Side-chain swaps in a minibinder against NAD(P)H dehydrogenase (quinone)

The target is a eukaryotic NAD(P)H dehydrogenase (quinone), or one domain of it: MSTTKIYIVYYSLHGHVGTMARRIQQGANSVQGVEATLWQVPETLSDMILKKINAPPKADDVQEIHPEQLVEADGFLFGFPSRFGVMASQFKAFFDATSEIWQSQALAGKPAGIFWSTGFHGGGQELTALTAITQLAHHGMIFVPLGYTFGSKMMEMNEVKGGSPYGAGTFAADGTRHPTELELEQAFYQGKYVAELTKKLKN

The starting design is a minibinder of 73 residues: QHPWDPVPPDKQQQGAALSELYMDWKMMNPGSQDPSKREYERTLVELFAEVMGLEVSSFEEGKAYTEEFARAQ

This is the structural model for those sequences.
């Protein structure tokens, strides 16, 4: 009866994706027999540049992941800001560094969910998930959507929400909007959903 | 042939991230006259030029290089 390991791997510049990732971890850890670990991908911007653009410090309690460590996990959640309907270049650089484990197809058959931050409506909310699936496909991973299993809150029309049937998400605006309780509830739900699926597939 | 073609891969990665931020910021703040937003835009353009080793004679030239790089990605 081995523990099911979930790796939540994210890039966050201004903290929005990191906040979503922490709530996803809580959701995954709510599943008996699951251990969910947060990882951040390497930053490509220098410390000097990060300071000049007023980026907050990286989370000091979240370790940086190396590509080879992905093989340790039974399932994944990958999170990043959207840039024109594609994952942020820092996360793309991380996937580009996975060539050795790609060669062995070491991740094949493992489930993976996707979560994101975007600026405004029409900012590539679902497109970011769709374009990111190409990375999962190269590794033979199984994309895990939510569908409408989160329930009637998916139908909410009286407040802005960043998530979709593809995964949890948040609207960051110009960086001044923070994840809402509805967005965080879906993040918790996504963590739990992927963790339950991963545990089922492992066993 | 682009002026950034001889730039090392690590600097090109930084340039990619900066050009993405610049384009995203411009899309969210089109035509803004807010001084703090204009200063941030200038900071991104200047950082891009510095990282990519580009000698620019004006902000507009740096802006054009940043936009060209983003489109080429």
């Amino acid at each position: 009866m081995s523990t099911t390991k979930i790796y939540i791997v994210y890039y966050s510049l201004h903290g929005h994706v990191g906040t979503m990732a922490r709530r996803i971890q809580q959701g995954a850890n709510s599943v008996q027999g699951v251990e969910a670990t947060l990882w951040q991908v390497p930053e490509t911007l220098s410390d000097m540049i990060l300071k000049k653009i007023n980026a907050p410090p990286k989370a000091d309690d979240v370790q940086e992941i190396h590509p080879e460590q992905l093989v340790e996990a039974d399932g994944f959640l990958f999170g990043f800001p959207s840039r024109f309907g594609v994952m942020a270049s820092q996360f793309k650089a991380f996937f580009d560094a996975t060539s050795e484990i790609w060669q062995s197809q070491a991740l094949a058959g493992k489930p993976a969910g996707i979560f994101w931050s975007t600026g405004f409506h029409g900012g590539g909310q679902e497109l970011t998930a769709l374009t990111a699936i190409t990375q999962l496909a190269h590794h033979g991973m199984i994309f895990v959507p939510l569908g409408y299993t989160f329930g009637s809150k998916m139908m909410e029309m009286n407040e802005v929400k960043g998530g979709s049937p593809y995964g949890a998400g948040t609207f960051a605006a110009d960086g001044t909007r923070h994840p809402t309780e509805l967005e965080l509830e879906q993040a918790f739900y996504q963590g739990k959903y992927v963790a339950e699926l991963t545990k089922k597939l492992k066993n | 042939q682009h002026p950034w073609d001889p730039v090392p891969p690590d600097k090109q990665q930084q340039g990619a991230a900066l050009s993405e931020l610049y384009m995203d910021w411009k899309m969210m703040n089109p035509g803004s006259q807010d001084p703090s937003k204009r200063e941030y835009e200038r900071t991104l353009v200047e950082l891009f030029a510095e990282v990519m080793g580009l000698e620019v004679s004006s902000f507009e030239e740096g802006k054009a290089y940043t936009e060209e790089f983003a489109r080429a990605q």

The site includes a largely hydrophobic stretch of the target around Thr44, Leu45, Ile49 and Ile53, a patch formed by Arg83, Phe84 and Ser89, and loops bearing the aromatic Phe120 and the acidic Asp174. The binder meets these with its first two helices. All structures and effects on binding here are computed predictions, plausible guesses that have not been measured.

Each variant is made from the best design so far, called the template, and is compared with it.

What happens when the starting binder takes p.Asn29Phe and p.Ala49Val? It is predicted to bind more tightly, and both swaps enter the template. Binder Asn29, in the loop after the first helix, has no lasting contact, whereas Phe29 rests against target Phe120 and Asp174; binder Met28 meanwhile loses its contact with that aspartate. Position 49, in the binder's second helix, engages the target in neither form. The meeting of aromatic rings is the likelier cause, though the pair leaves the credit uncertain.

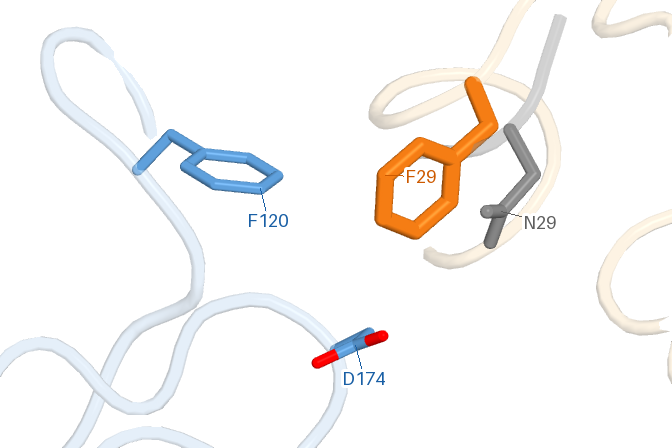
The p.Asn29Phe swap, with the old side chain in gray, the new one in orange, and target Phe120 and Asp174 in blue. Throughout, dashed lines are the polar contacts of just the one model drawn; a bond that most other predictions lack is treated as absent in the text.

How does p.Met23Gln, in the first helix, fare? Predicted affinity decreases, so methionine stays. Both side chains lie against target Phe84, but a polar amide is probably a poorer partner for that ring than methionine's greasy thioether. The salt bridge from binder Lys37 to target Asp174 also disappears.

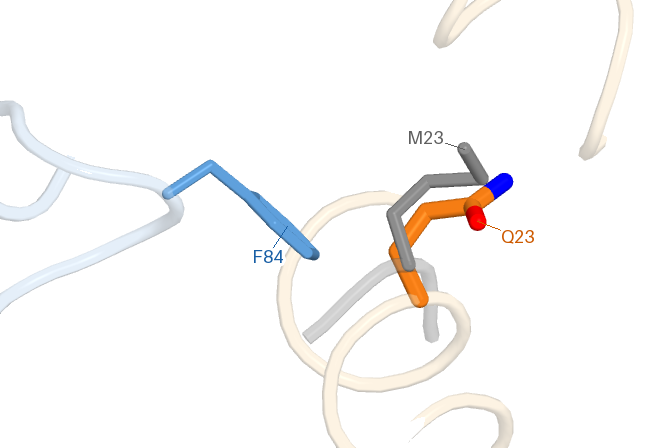
The p.Met23Gln swap beside target Phe84.

What would you expect from p.Lys37Asp with p.Thr66Leu? This variant is predicted to bind much more weakly and is set aside. Lys37, in the binder's second helix, pairs its positive charge with target Asp174. Aspartate forfeits that bridge and may repel the target's acid, and binder Phe29 also loses target Phe120. Position 66, in the binder's third helix, makes no stable contact either way, so the charge reversal is the main suspect.

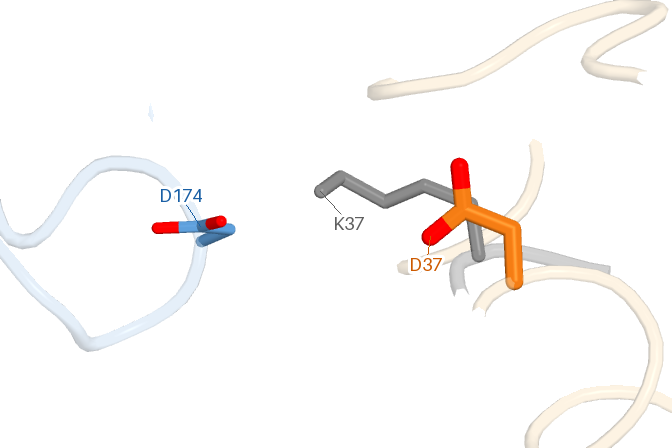
The p.Lys37Asp swap, shown with target Asp174.

Suppose the first helix receives p.Gln14Lys and p.Met23Ala: what then? Predicted affinity falls sharply, and the template stands. In the template, Gln14 lies against target Leu45 and hydrogen-bonds to the backbone of target Ser46, while binder Met23 covers target Phe84. The variant cannot be placed reliably on the target, so its contacts are unknown. Disturbing two footholds together may be too much.

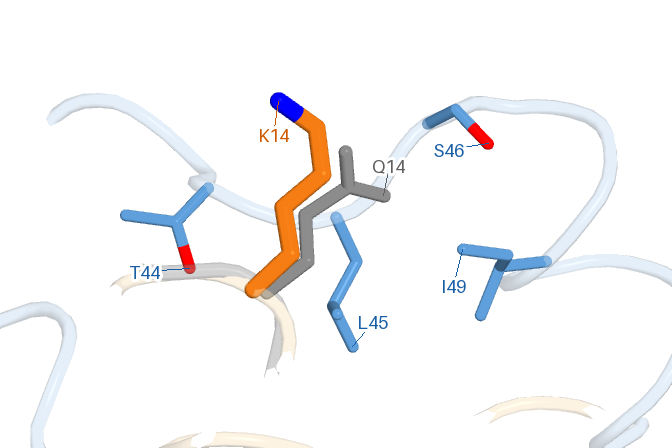
The p.Gln14Lys swap with target Thr44, Leu45, Ser46 and Ile49.

What does p.Ala16Leu do in the same helix? It is expected to enhance affinity, and it joins the template. Binder Ala16 only grazes target Ser89, while the longer leucine settles against it. As the swap comes alone, the gain is its own, probably from filling space that a methyl group leaves open while still suiting a helix.

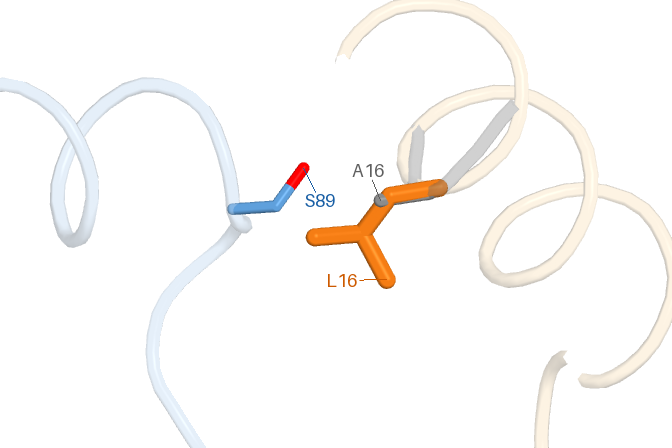
The p.Ala16Leu swap beside target Ser89.

How does the second helix take p.Tyr40Trp? The variant is predicted to bind more weakly, so tyrosine remains. Either ring leans on target Ile53. Elsewhere, binder Val51 gains a contact with target Ile49 and binder Trp25 loses one with target Asp174. The bulkier indole may shift how the binder sits, although this trade does not clearly explain the decline.

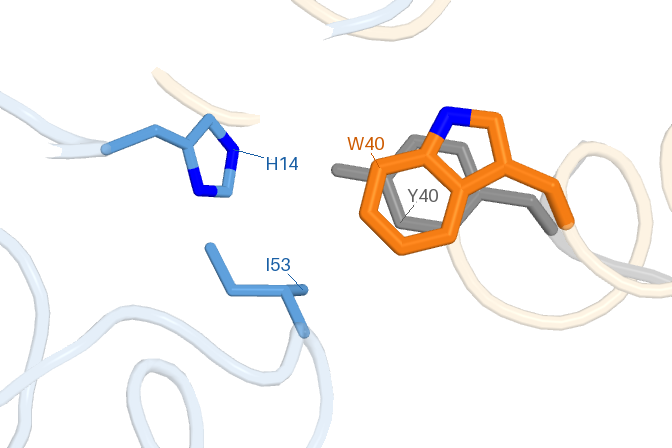
The p.Tyr40Trp swap with target His14 and Ile53.

Where do p.Pro3Trp and p.Met28Gln lead? Predicted affinity is about the same, and neither is kept. Binder position 3, in the opening loop, finds no regular partner on the target as either residue. At the end of the first helix, Gln28 lies against target Phe120 as methionine does, suggesting that this position tolerates a neutral polar side chain of similar length.

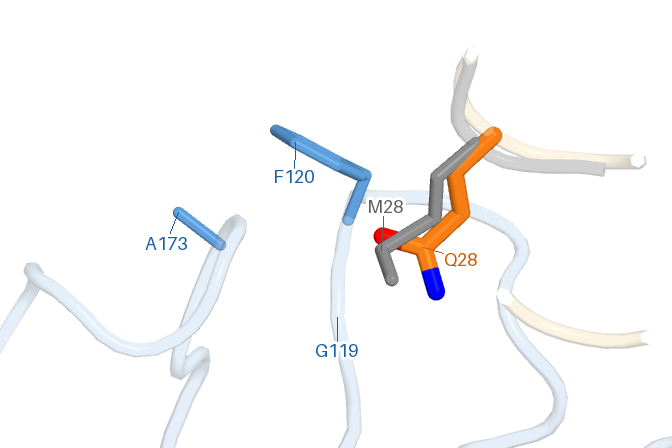
The p.Met28Gln swap with target Gly119, Phe120 and Ala173.

What follows from p.Phe29Val? This swap is expected to reduce affinity, and the template keeps its phenylalanine. The ring reaches from the binder's loop to target Phe120 and Asp174, and the short, branched valine holds on to neither. Here position 29 is tested alone, and being hydrophobic appears insufficient without reach or a broad, flat face.

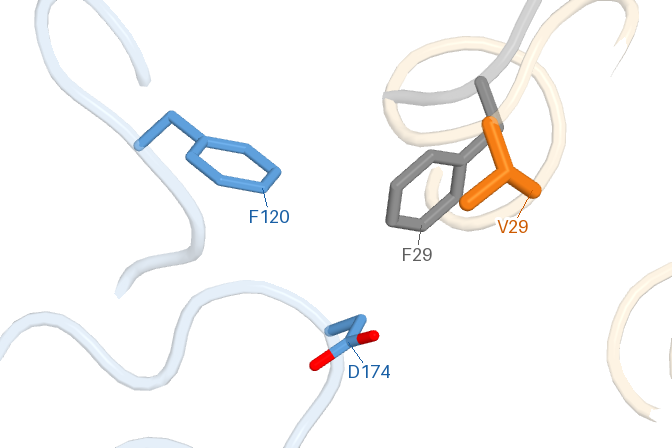
The p.Phe29Val swap, shown with target Phe120 and Asp174.

And if p.Met28Gln comes with p.Phe29His? Predicted affinity decreases, and both swaps are dropped. Binder Gln28 still meets target Phe120, but binder His29 loses that ring and merely brushes target Asp174. Since the glutamine seemed harmless in its earlier pairing, suspicion falls on histidine, which is aromatic but smaller and more polar than phenylalanine.

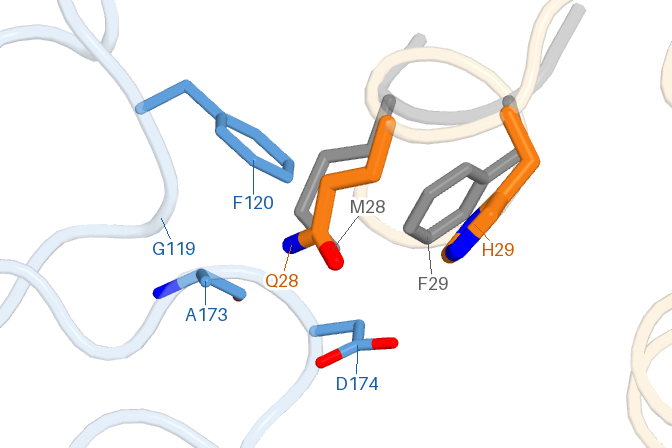
The p.Met28Gln and p.Phe29His swaps with target Gly119, Phe120, Ala173 and Asp174.

What comes of p.Asp24Ile in the first helix and p.Leu47Trp in the second? The pair is expected to reduce affinity greatly and is discarded. In the template, Asp24 sits just within reach of target Ser82, Arg83 and Phe84, and binder Leu47 nestles against target Ile49 and Lys52. No trustworthy arrangement of the complex emerges for the variant. Removing an acid near an arginine could matter, as could crowding by tryptophan, but there are no new contacts to decide between them.

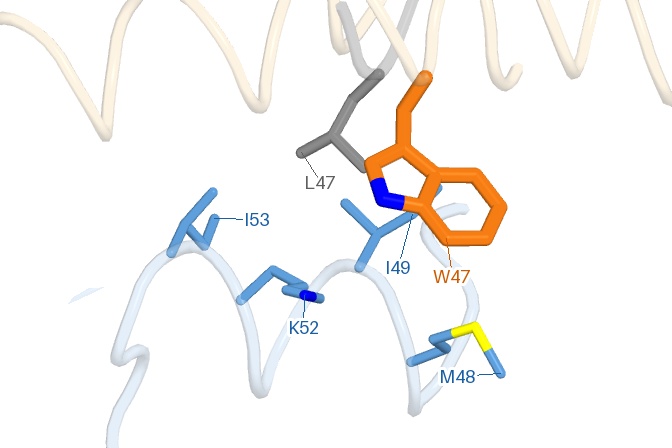
The p.Leu47Trp swap with target Met48, Ile49, Lys52 and Ile53.

How about p.Gln13Leu together with p.Thr66Val? Predicted affinity increases, and this variant becomes the template. Binder position 13, in the first helix, touches target Thr44 before and after, while binder position 66 still has no settled contact. The partners are unchanged, so they do not explain the gain. Leucine may suit the threonine's methyl group better, but a contribution from valine within the binder cannot be excluded.

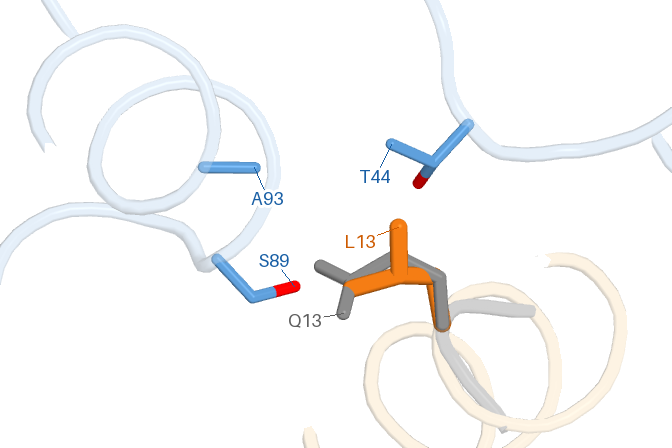
The p.Gln13Leu swap with target Thr44, Ser89 and Ala93.

What is the effect of p.Ser57Asp with p.Phe59Leu? The variant is predicted to bind about as tightly as the template, which stays in place. Binder position 57 lies in a loop and position 59 in the third helix, and neither holds a target contact before or after the swap.

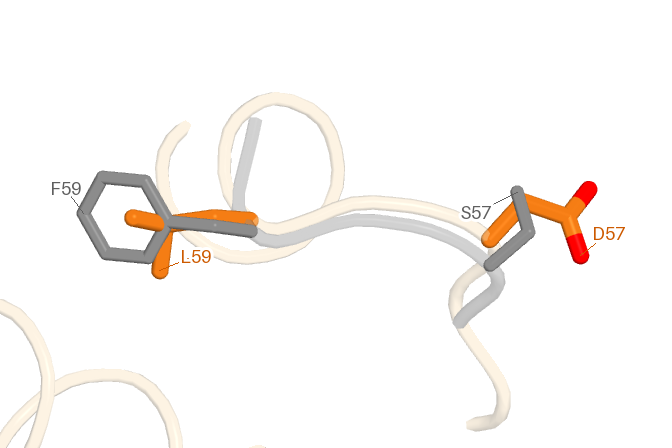
The p.Ser57Asp and p.Phe59Leu swaps, with no target residue near enough to draw.

What do p.Met23Trp and p.Leu47Trp do together? They bring a large decrease in predicted affinity, and neither is carried forward. Binder Trp23 still meets target Phe84, and binder Trp47 adds target Met48 to the leucine's partners, Ile49 and Lys52. Binder Leu13 also gains target Ala93, and binder Met28 gains target Asp174. However, binder Gln14 comes away from target Leu45 and Ile49, and binder Trp25 from target Asp174. The two large rings plausibly push the helices out of their fit, so added contacts need not mean a better interface.

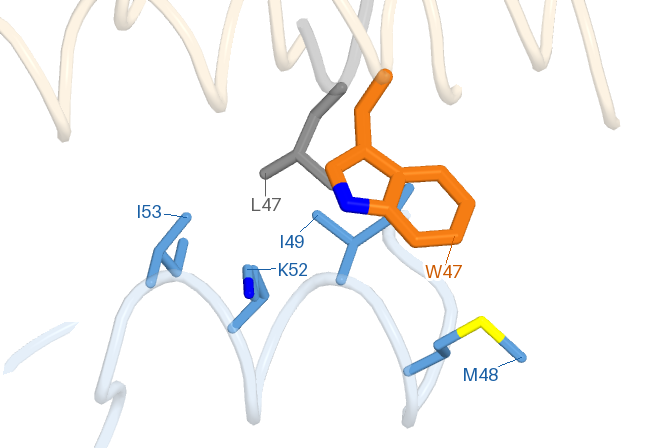
The p.Leu47Trp swap among target Met48, Ile49, Lys52 and Ile53.

How do the binder's loops respond to p.Pro30Gly and p.Ser57Asp? Predicted affinity hardly moves, and the template is unchanged. Neither position engages the target in its old or new form. Elsewhere, binder Asp24 gains a salt bridge to target Arg83 while binder Trp25 loses target Asp174, changes that may offset each other or simply count for little.

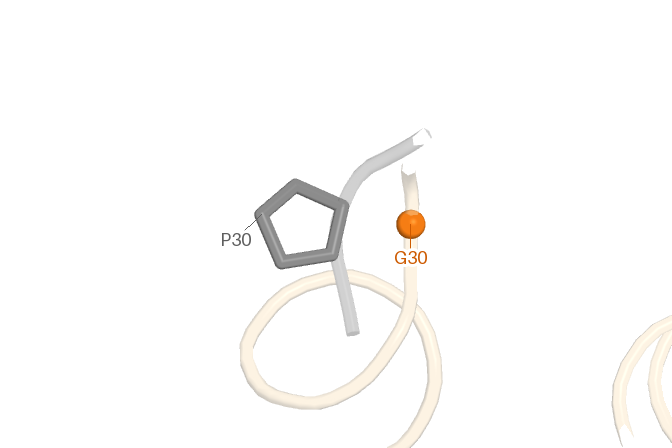
The p.Pro30Gly swap, with no target residue close enough to show.

What does p.Ser57Asp do on its own? It is expected to leave affinity much as it is, and is not adopted. Neither serine nor aspartate makes a persistent contact from this binder loop, in keeping with both pairs that include the swap.

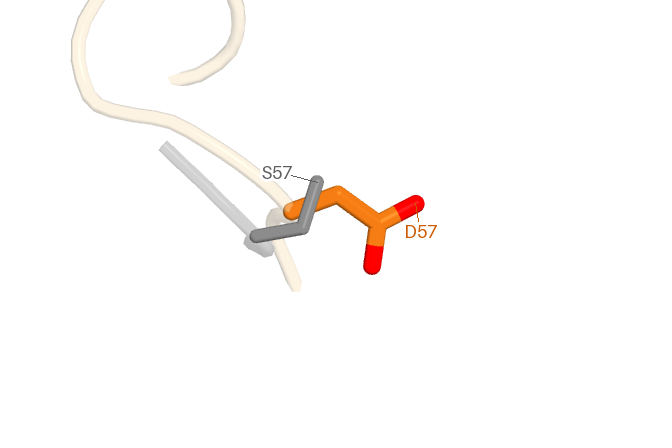
The p.Ser57Asp swap, with no target residue within drawing distance.

What would you guess for p.Gly31Asp? Predicted affinity stays about level, and the template retains glycine. This binder loop position has no regular target partner with either residue, so the added charge apparently has little to act on.

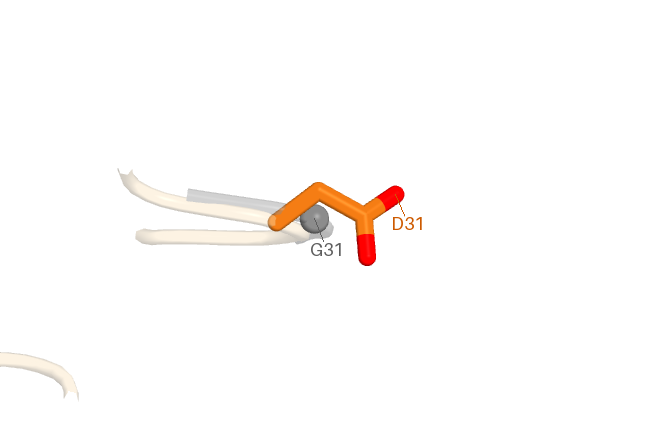
The p.Gly31Asp swap, with no target residue near enough to appear.

Where does p.Asp5Tyr with p.Met23Leu leave the binder? It is predicted to bind more weakly, and the swaps are left behind. Binder position 5, in the opening loop, forms no lasting contact either way, and binder Leu23 meets target Phe84 as methionine does. The contacts alone give no reason. Methionine's flexible, unbranched chain may fit the ring better, though the tyrosine could share the blame.

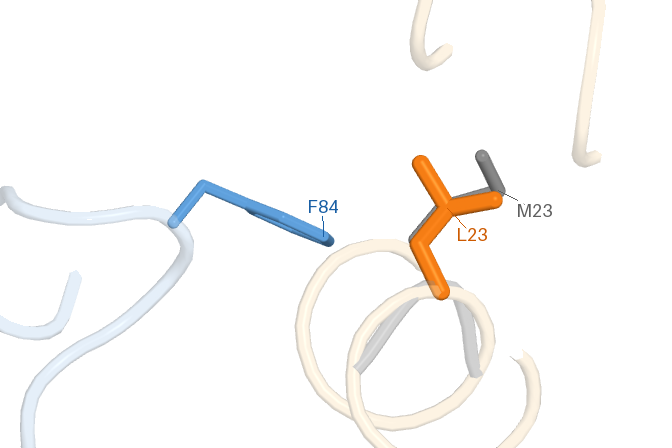
The p.Met23Leu swap beside target Phe84.

What happens with p.Gln14Glu and p.Met28Glu in the first helix? They are expected to reduce affinity, so the template holds. Binder Glu14 keeps the hydrogen bonds to target Ser46 but loses glutamine's contact with target Leu45 and Ile49. Binder Glu28 still touches target Phe120. Binder Asp24 gains a salt bridge to target Arg83, and binder Trp25 loses target Asp174. A charge may sit poorly against the hydrophobic stretch, or an acid poorly near target Asp174; the pair cannot separate these ideas.

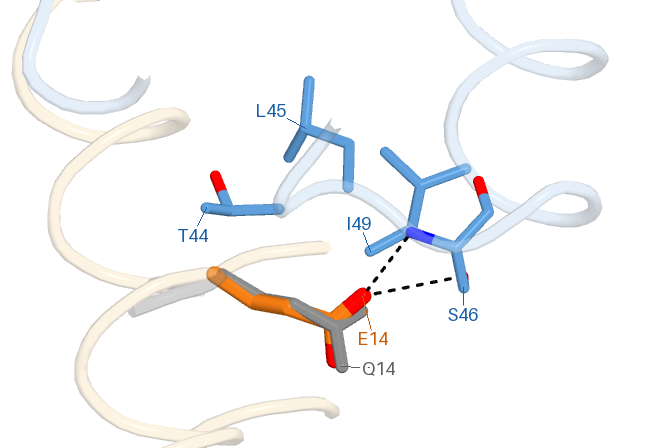
The p.Gln14Glu swap with target Thr44, Leu45, Ser46 and Ile49.

The best design overall carries p.Gln13Leu, p.Ala16Leu, p.Asn29Phe, p.Ala49Val and p.Thr66Val, and is predicted to bind far more tightly than the start: QHPWDPVPPDKQLQGLALSELYMDWKMMFPGSQDPSKREYERTLVELFVEVMGLEVSSFEEGKAYVEEFARAQ

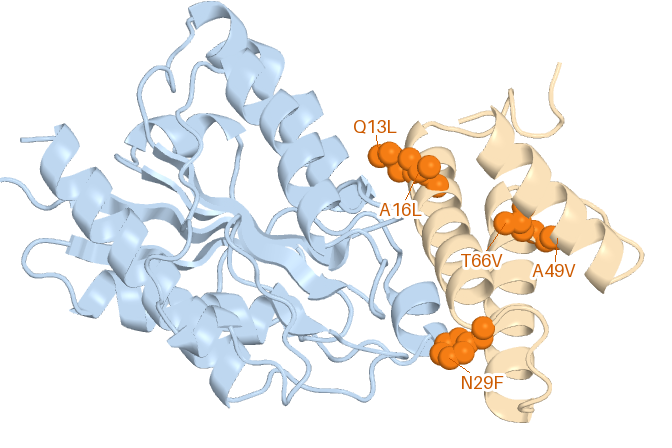
The whole final complex, with the target in pale blue, the binder in pale orange, and side chains that differ from the start as orange spheres.

What, then, does this target want? The predictions favor a first helix with well-fitted hydrophobic side chains: binder Leu13 on target Thr44, Leu16 on target Ser89, Ala17 and Leu18 on target Leu45, Leu21 on the target's own Leu13, and Met23 and Met27 on target Phe84. Binder Phe29 supplies a large nonpolar ring for target Phe120, beside the more tolerant binder position 28. From the second helix, Tyr40, Leu47 and Val51 cover the target's Ile49, Lys52 and Ile53 patch. Polar anchors complete the modelled interface: a neutral Gln14 hydrogen-bonded to target Ser46, Glu20 hydrogen-bonded to target Ser89, and a positive Lys37 facing target Asp174, which binder Trp25 also touches.

The predictions argue against replacing binder Met23, shrinking Phe29 or enlarging Tyr40 to tryptophan. With less certainty, since these swaps come only in pairs, they also disfavor a charge at binder position 14, an acid at 37 and tryptophan at 47. Swaps at binder positions 3, 30, 31, 57 and 59, which lack stable target contacts, appear to do little for predicted affinity.